The surface covered by this nanobody spanned helices, strands and loops of a dinitrogenase iron-molybdenum cofactor biosynthesis domain-containing protein from Bacteroidota, and mixed aromatic, aliphatic and polar side chains.

Target sequence: MSKKKLAMPLENGYLAQHFGHSREFAFFEIEDNKIVKEYRQEPPPHAEGTIPRWLVQNQATDILVGGIGPKAIEILYNQGINVYVGVAVDEAVNLALDFINGDLKFGQNYCHH

Starting nanobody: QVQLVESGGGLVQSGDSLRLSCTASGRTFGIITMGWYRQAPGKRRELVADIRGFILTKYADSVKGRFTISRDNTKDTVYLQMNSLKPEDTAVYYCNAKNGALDKDYWGKGTQVTVSS

A model of the two together, with the target as the first chain:
Amino acid sequence: MSKKKLAMPLENGYLAQHFGHSREFAFFEIEDNKIVKEYRQEPPPHAEGTIPRWLVQNQATDILVGGIGPKAIEILYNQGINVYVGVAVDEAVNLALDFINGDLKFGQNYCHH
Amino acid sequence: QVQLVESGGGLVQSGDSLRLSCTASGRTFGIITMGWYRQAPGKRRELVADIRGFILTKYADSVKGRFTISRDNTKDTVYLQMNSLKPEDTAVYYCNAKNGALDKDYWGKGTQVTVSS
């Protein structure tokens, strides 16, 4: 049995392109590969290490991002948190379902217009 | 449902270099971590290096500065460049891949690396 808390930064209900620019995070509590709770929370102001420590305090286990700075990702990694970098923009629930199914695509560069 | 195939092992002399590769096939989405473990006869399997999310690397202290791990974003392949090899590096090297969402580890069959003095 696994318990996970998936977090992702949002912009207008969609995955935000940058970890540190979001004013809203979605959290999905996942038990036995099912979403059992979803909530949203405003992150603290962006400063070195503040948002990563806040995610640790919220007991996040997995983080989806488009992009993230090296210091922030190192903090999360050292706390045993999986960070999925290069996730394409999509609605939060769609990404959560892809994660649950073990089918999340990540690690690709974004195409920008 | 994920198969890992290692290559690049062999017999070399102390001070030589080798490059290991490991290619994942099957249902390879969601693999957050790929890496290398090694096991010498009579010893526990130990982490050599891993790479998480294609960019976060970790190394065992005994290989820092000599070994470099990398992961090809397009080929589901992880590499271990092993420089300045020592007899103490002699072991079977195993590829490992982890799917974080499924809490599943996958292991290759291993490739032998033998370093003579």

All structures and effects on binding came from computational modelling, and none was measured. Residues were numbered sequentially along each chain, without an antibody numbering scheme. Each step made substitutions in the reference, the best design up to that point.

The first step combined F29W in CDR1 with D105E in CDR3. F29 had rested on target D103 and K105, while D105 had no stable contact. The pair was predicted to be severely damaging. No reliable binding mode emerged, so contacts could not explain why.

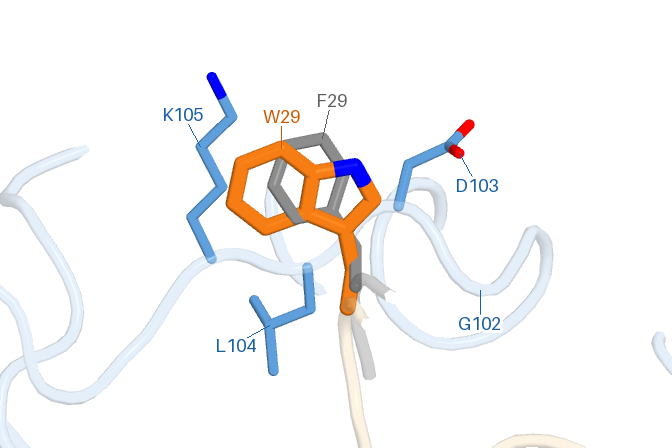
F29W near target G102, D103, L104 and K105, with the old side chain gray, the new one orange and target residues blue. These views use one predicted model apiece and draw its polar contacts as dashes; the description keeps to bonds found in a majority of the models.

F29W was next paired with K98Y, at a CDR3 position without a lasting contact. This was predicted to be neutral, and the reference stood. In a shifted pose, W29 lay against target G102 and L104, and Y98 grazed target N82. Gains elsewhere may have been offset by losses, including binder R27's salt bridge to target D103.

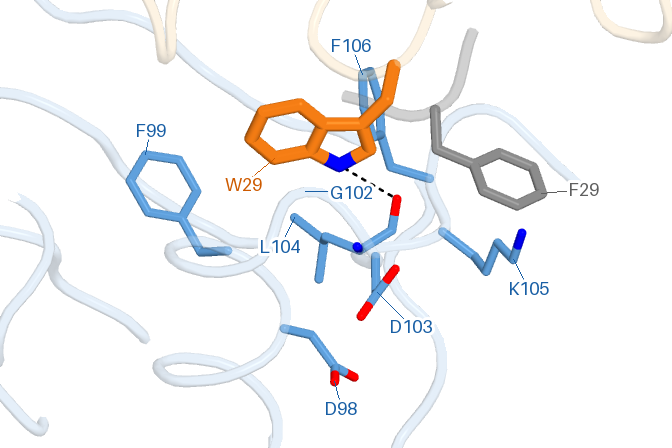
F29W beside target F99, G102, L104 and F106.

K98Y was then combined with R52I in CDR2, where arginine had lain against target Y77. Predicted affinity was higher, and this design became the reference. I52 kept the Y77 contact, and the pose shifted, bringing binder L56 and K58 to target E74. A compact hydrophobic side chain plausibly suited the tyrosine ring, though neither substitution was tested alone.

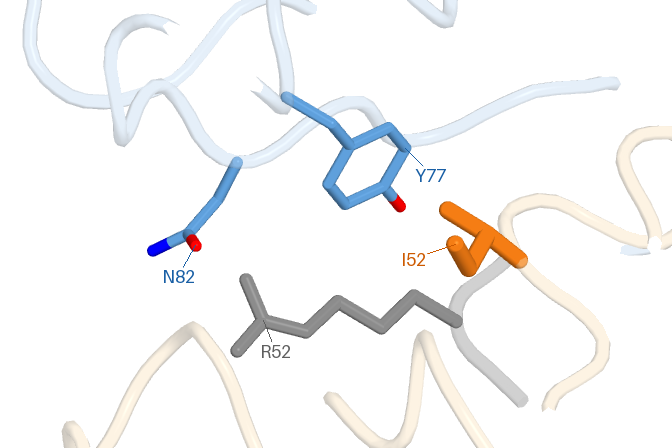
R52I with target Y77 and N82.

The next step joined D105E to K58R in CDR2, replacing the lysine that formed a salt bridge with target E74. The pair was predicted to be beneficial, and both were carried forward. R58 only brushed target Y77, and E105 made no stable contact. The gain may have been indirect, since binder I55 now met target P70 and V85, and binder N73 hydrogen-bonded to the target G107 backbone.

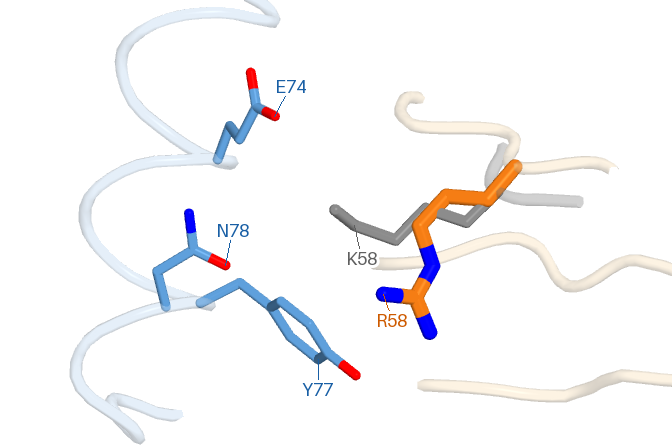
K58R near target E74, Y77 and N78.

R58L and G100L followed. R58 had skimmed target Y77, and the backbone of G100 in CDR3 had hydrogen-bonded to target K4 and N82. Binding was predicted to diminish sharply, and the model found no dependable pose. Leucine may have crowded the close backbone approach that glycine allowed.

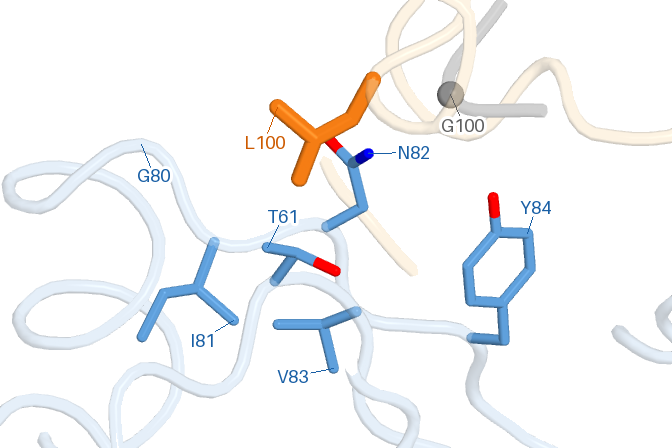
G100L, laid onto the earlier design's pose, near target N82, V83 and Y84.

F29A and F54I exchanged two aromatic residues. F29 had by now settled among target F99, G102, L104 and F106, while F54 in CDR2 covered target F106, G107 and Y110. The pair was expected to hurt badly. A29 touched only target D103, whereas I54 still packed on target V85, F106 and Y110, suggesting that the vacated hydrophobic patch at position 29 cost more.

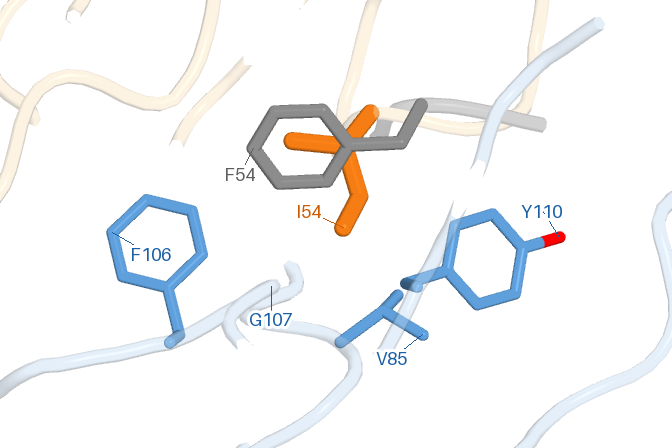
F54I with target V85, F106, G107 and Y110.

Another step made G30F in CDR1, where glycine had barely reached target Y84 and F106, and I52V, at the contact with target Y77. Predicted affinity was much lower. V52 stayed on Y77, but F30 took over target F99, L104 and F106 from binder F29. The neighboring rings apparently competed for one site.

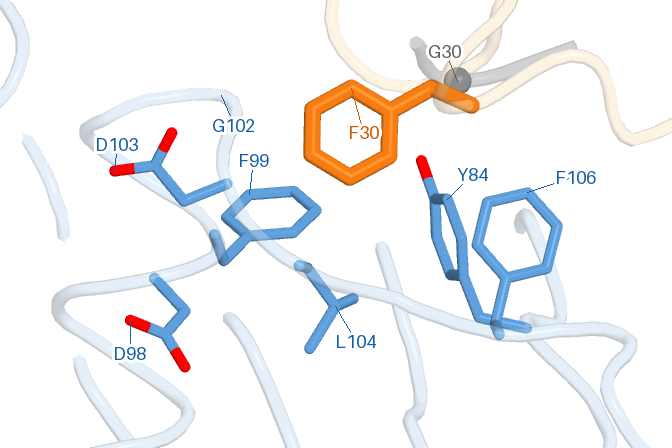
G30F among target Y84, F99, G102, L104 and F106.

F29V came with T33Y, also in CDR1. F29 had occupied the patch around target F99, and T33 had grazed target Y77. This was predicted to be strongly deleterious. V29 made only glancing contacts, Y33 added nothing, and binder G100 and D103 lost their hydrogen bonds to target N82. Valine was probably too short to fill the patch.

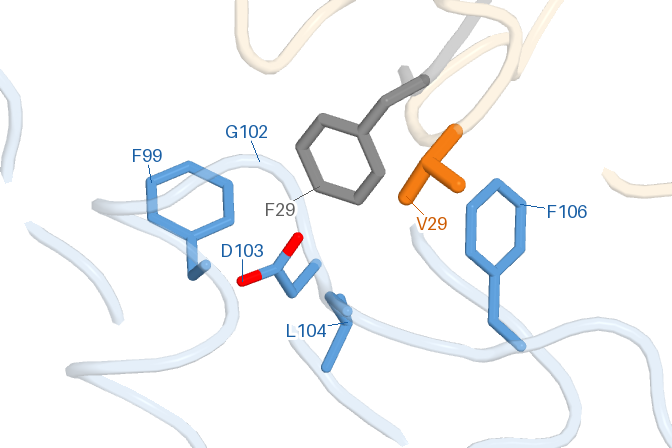
F29V near target F99, G102, D103, L104 and F106.

F29W was then tried with G53A in CDR2. F29 had packed on target F99, G102, L104 and F106, and G53 had lightly touched target I73 and V85. The combination was predicted to boost binding and became the reference. W29 kept that packing and added hydrogen bonds to the backbone of target G102 and L104, while A53 nestled against target I73 and V83. Either could have helped. Tryptophan's differing results across steps suggested that its value depended on the surrounding substitutions and pose.

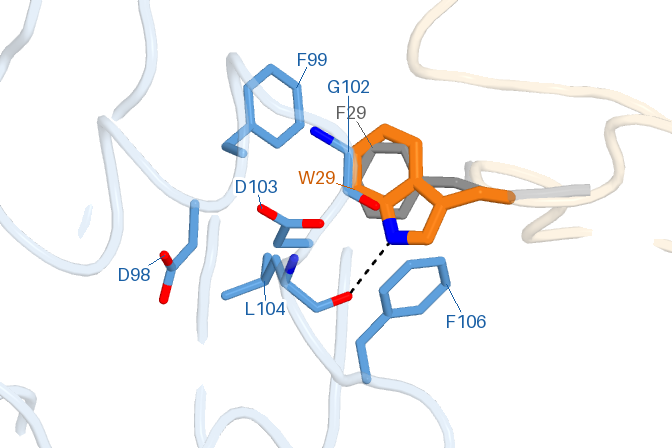
F29W among target F99, G102, L104 and F106.

L56N and Y98V replaced a CDR2 leucine lying on target I73 and E74 and the tyrosine skimming target N82. A large loss of affinity was predicted. N56 touched target I73 and hydrogen-bonded to the target P70 backbone, V98 had no stable contact, and binder D103 lost its bond to N82. The new polar contact seemingly could not repay the losses.

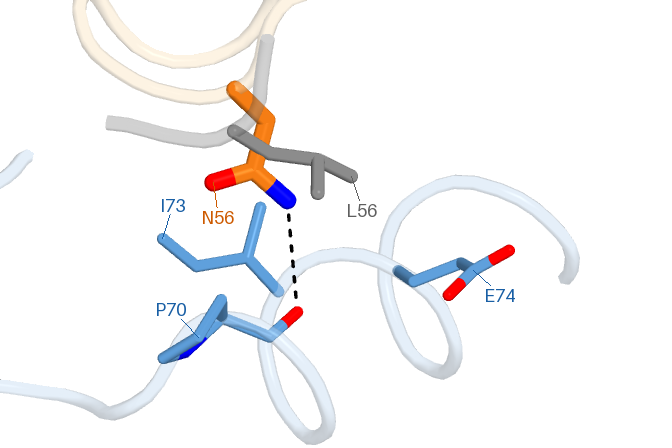
L56N beside target P70, I73 and E74.

I52G and F54G removed the side chains that met target Y77 and target V85, F106 and G107, respectively. The step was predicted to be highly damaging and yielded no credible pose. Lost hydrophobic surface and a more flexible CDR2 were both plausible causes.

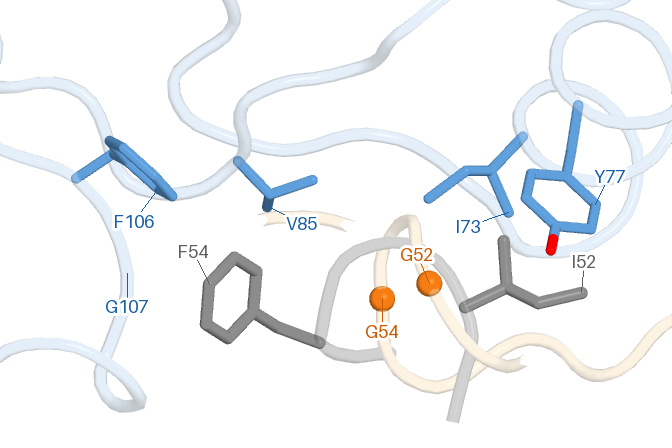
F54G and I52G with target I73, Y77, V85, F106 and G107.

I32L was paired with I55S. I32 in CDR1 had sat on target N82, Y84 and F106, and I55 in CDR2 on target I73, V85 and Y110. Predicted affinity fell steeply. L32 no longer reached F106, and S55 scarcely touched I73. Small, polar serine was probably a poor match for this nonpolar surface, though leucine's altered shape may also have mattered.

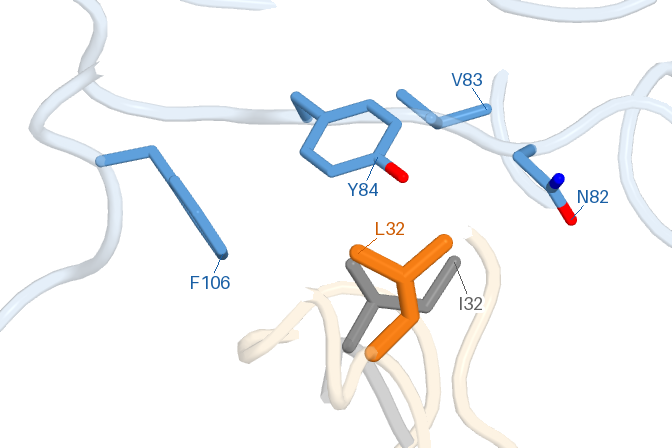
I32L against target N82, V83, Y84 and F106.

W29F and I52K changed the tryptophan bound around target G102 and L104 and the isoleucine on target Y77. They were expected to hurt considerably. K52 still met Y77, but F29 retreated to target D103 and K105. Phenylalanine had filled the patch alongside I52, so a positive charge at 52, as in the starting design, may have encouraged the retreat.

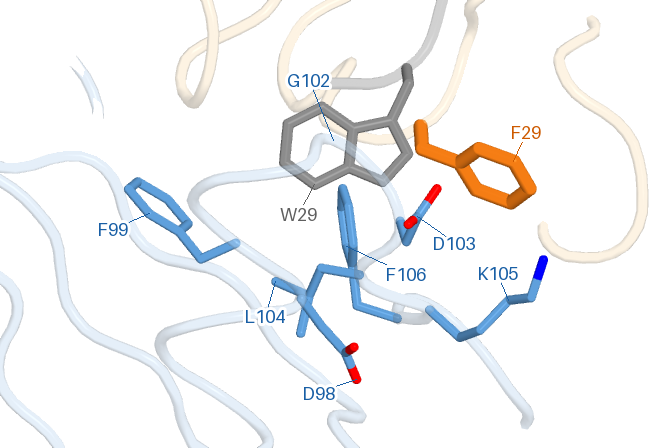
W29F near target F99, G102, D103, L104, K105 and F106.

I52K, replacing the same Y77 partner, was next combined with G100V, at the backbone link to target K4 and N82. The pair was predicted to be very deleterious, and no pose could be trusted. Branched valine may have obstructed that link, but the lysine could have shared the blame.

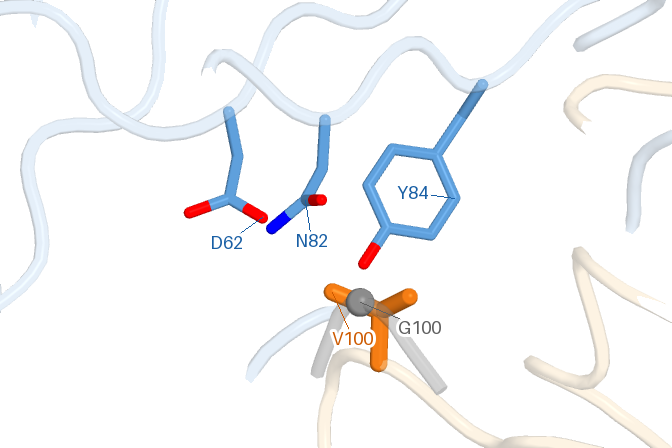
G100V near target D62, N82 and Y84.

W29L came with A101Q in CDR3. W29 had filled the patch around target F99, and the A101 backbone had hydrogen-bonded to target Y84. Predicted affinity was far lower. Q101 kept that bond and packed on target Y84, F99 and G102, but L29 touched only target D103. Glutamine's added contacts apparently could not replace those of the large ring.

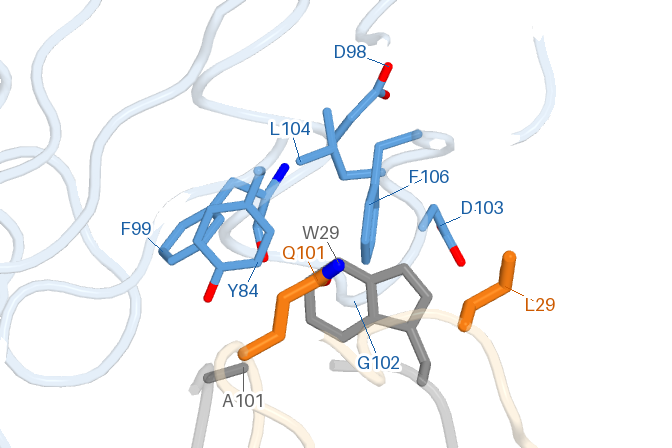
W29L and A101Q with target Y84, F99, G102, D103, L104 and F106.

I55L and Y98L altered the isoleucine on target I73, V85 and Y110 and the tyrosine at the edge of target N82. Binding was predicted to diminish, though less drastically. L55 kept I73 and Y110 but missed V85, hinting that branching mattered. L98 still grazed N82, yet binder D103 lost its hydrogen bond there.

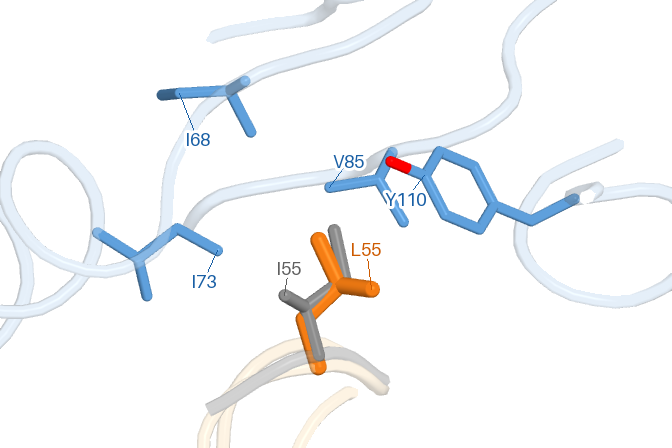
I55L among target I68, I73, V85 and Y110.

W29L was also paired with R58W, replacing the ring beside target F99 and the arginine that brushed target Y77. This was predicted to be severely damaging. W58 found no stable partner, and L29 again reached only target D103. The recurrence pointed to leucine's failure to hold the patch as a likely cause.

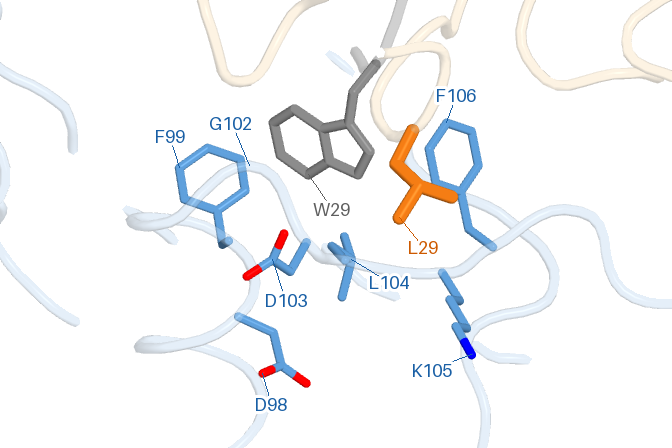
W29L near target F99, G102, D103, L104 and F106.

G100Y and D103R both lay in CDR3. G100 had bonded through its backbone to target K4 and N82, while binder D103 had formed a salt bridge with K4 and hydrogen bonds with target S2 and N82. A steep drop in affinity was predicted, with no reliable pose. Tyrosine may have been too bulky, and arginine would have placed a positive charge beside K4.

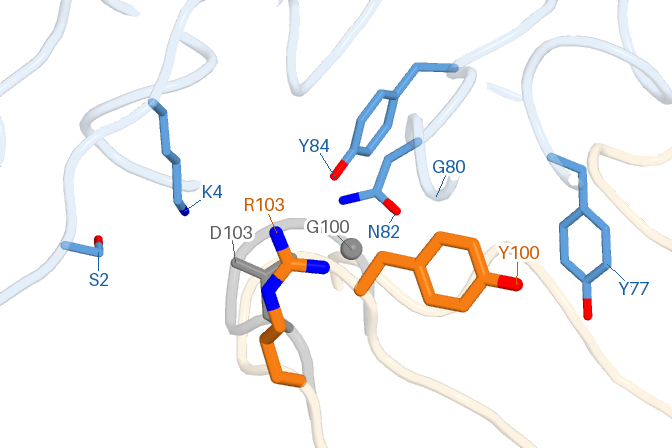
G100Y and D103R near target S2, K4, N82 and Y84.

G30D and D103F replaced the glycine skimming target Y84 and F106 and the aspartate held by target S2, K4 and N82. They were expected to hurt greatly, and the model settled on no convincing complex. Each plausibly mismatched its surroundings, putting a charge beside aromatic rings or a ring among polar groups.

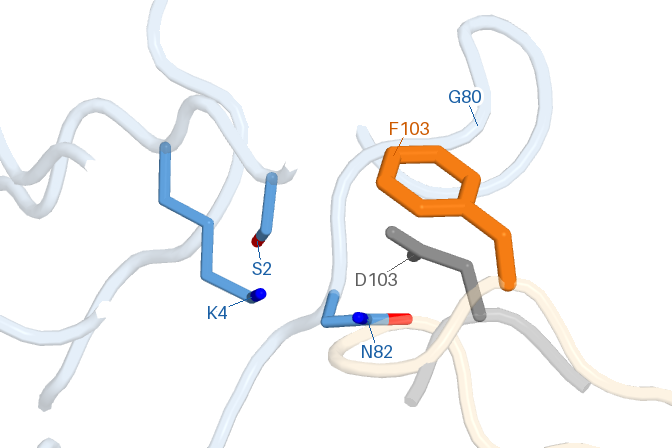
D103F near target S2, K4, G80 and N82.

The best design overall carried F29W, R52I, G53A, K58R, K98Y and D105E. It had a confidently modelled interface and far higher predicted affinity than the start.

Final sequence: QVQLVESGGGLVQSGDSLRLSCTASGRTWGIITMGWYRQAPGKRRELVADIIAFILTRYADSVKGRFTISRDNTKDTVYLQMNSLKPEDTAVYYCNAYNGALDKEYWGKGTQVTVSS

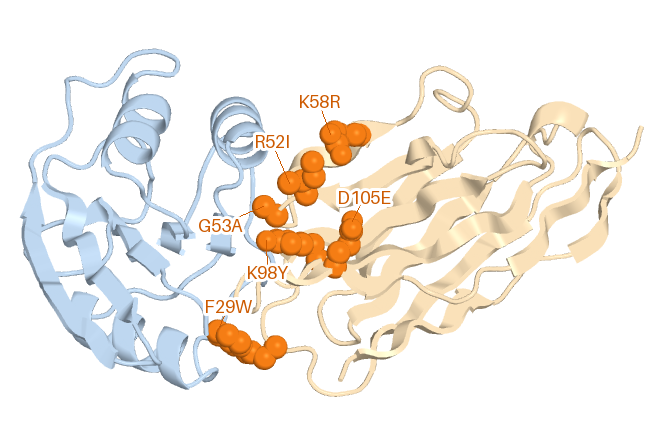
The whole final complex, with the target pale blue, the binder pale orange and side chains that differ from the start as orange spheres.

Although substitutions were always paired, the predictions favored a consistent pattern. Binder position 29 called for a large aromatic side chain against target F99, G102, L104 and F106, with tryptophan also able to hydrogen-bond to the backbone. Binder I32 covered target Y84 and F106. CDR2 was best kept hydrophobic, with I52 on target Y77, a small A53 against target I73 and V83, and F54, I55 and L56 across target I73, V85, F106 and Y110. In CDR3, the models favored glycine at 100, backbone hydrogen bonds from positions 100 and 101, and aspartate at 103 facing target S2, K4 and N82. They disfavored designs with smaller aliphatic residues at 29, bulk or charge at 30, lysine at 52, polar residues at 55 or 56, a side chain at 100, or no acid at 103.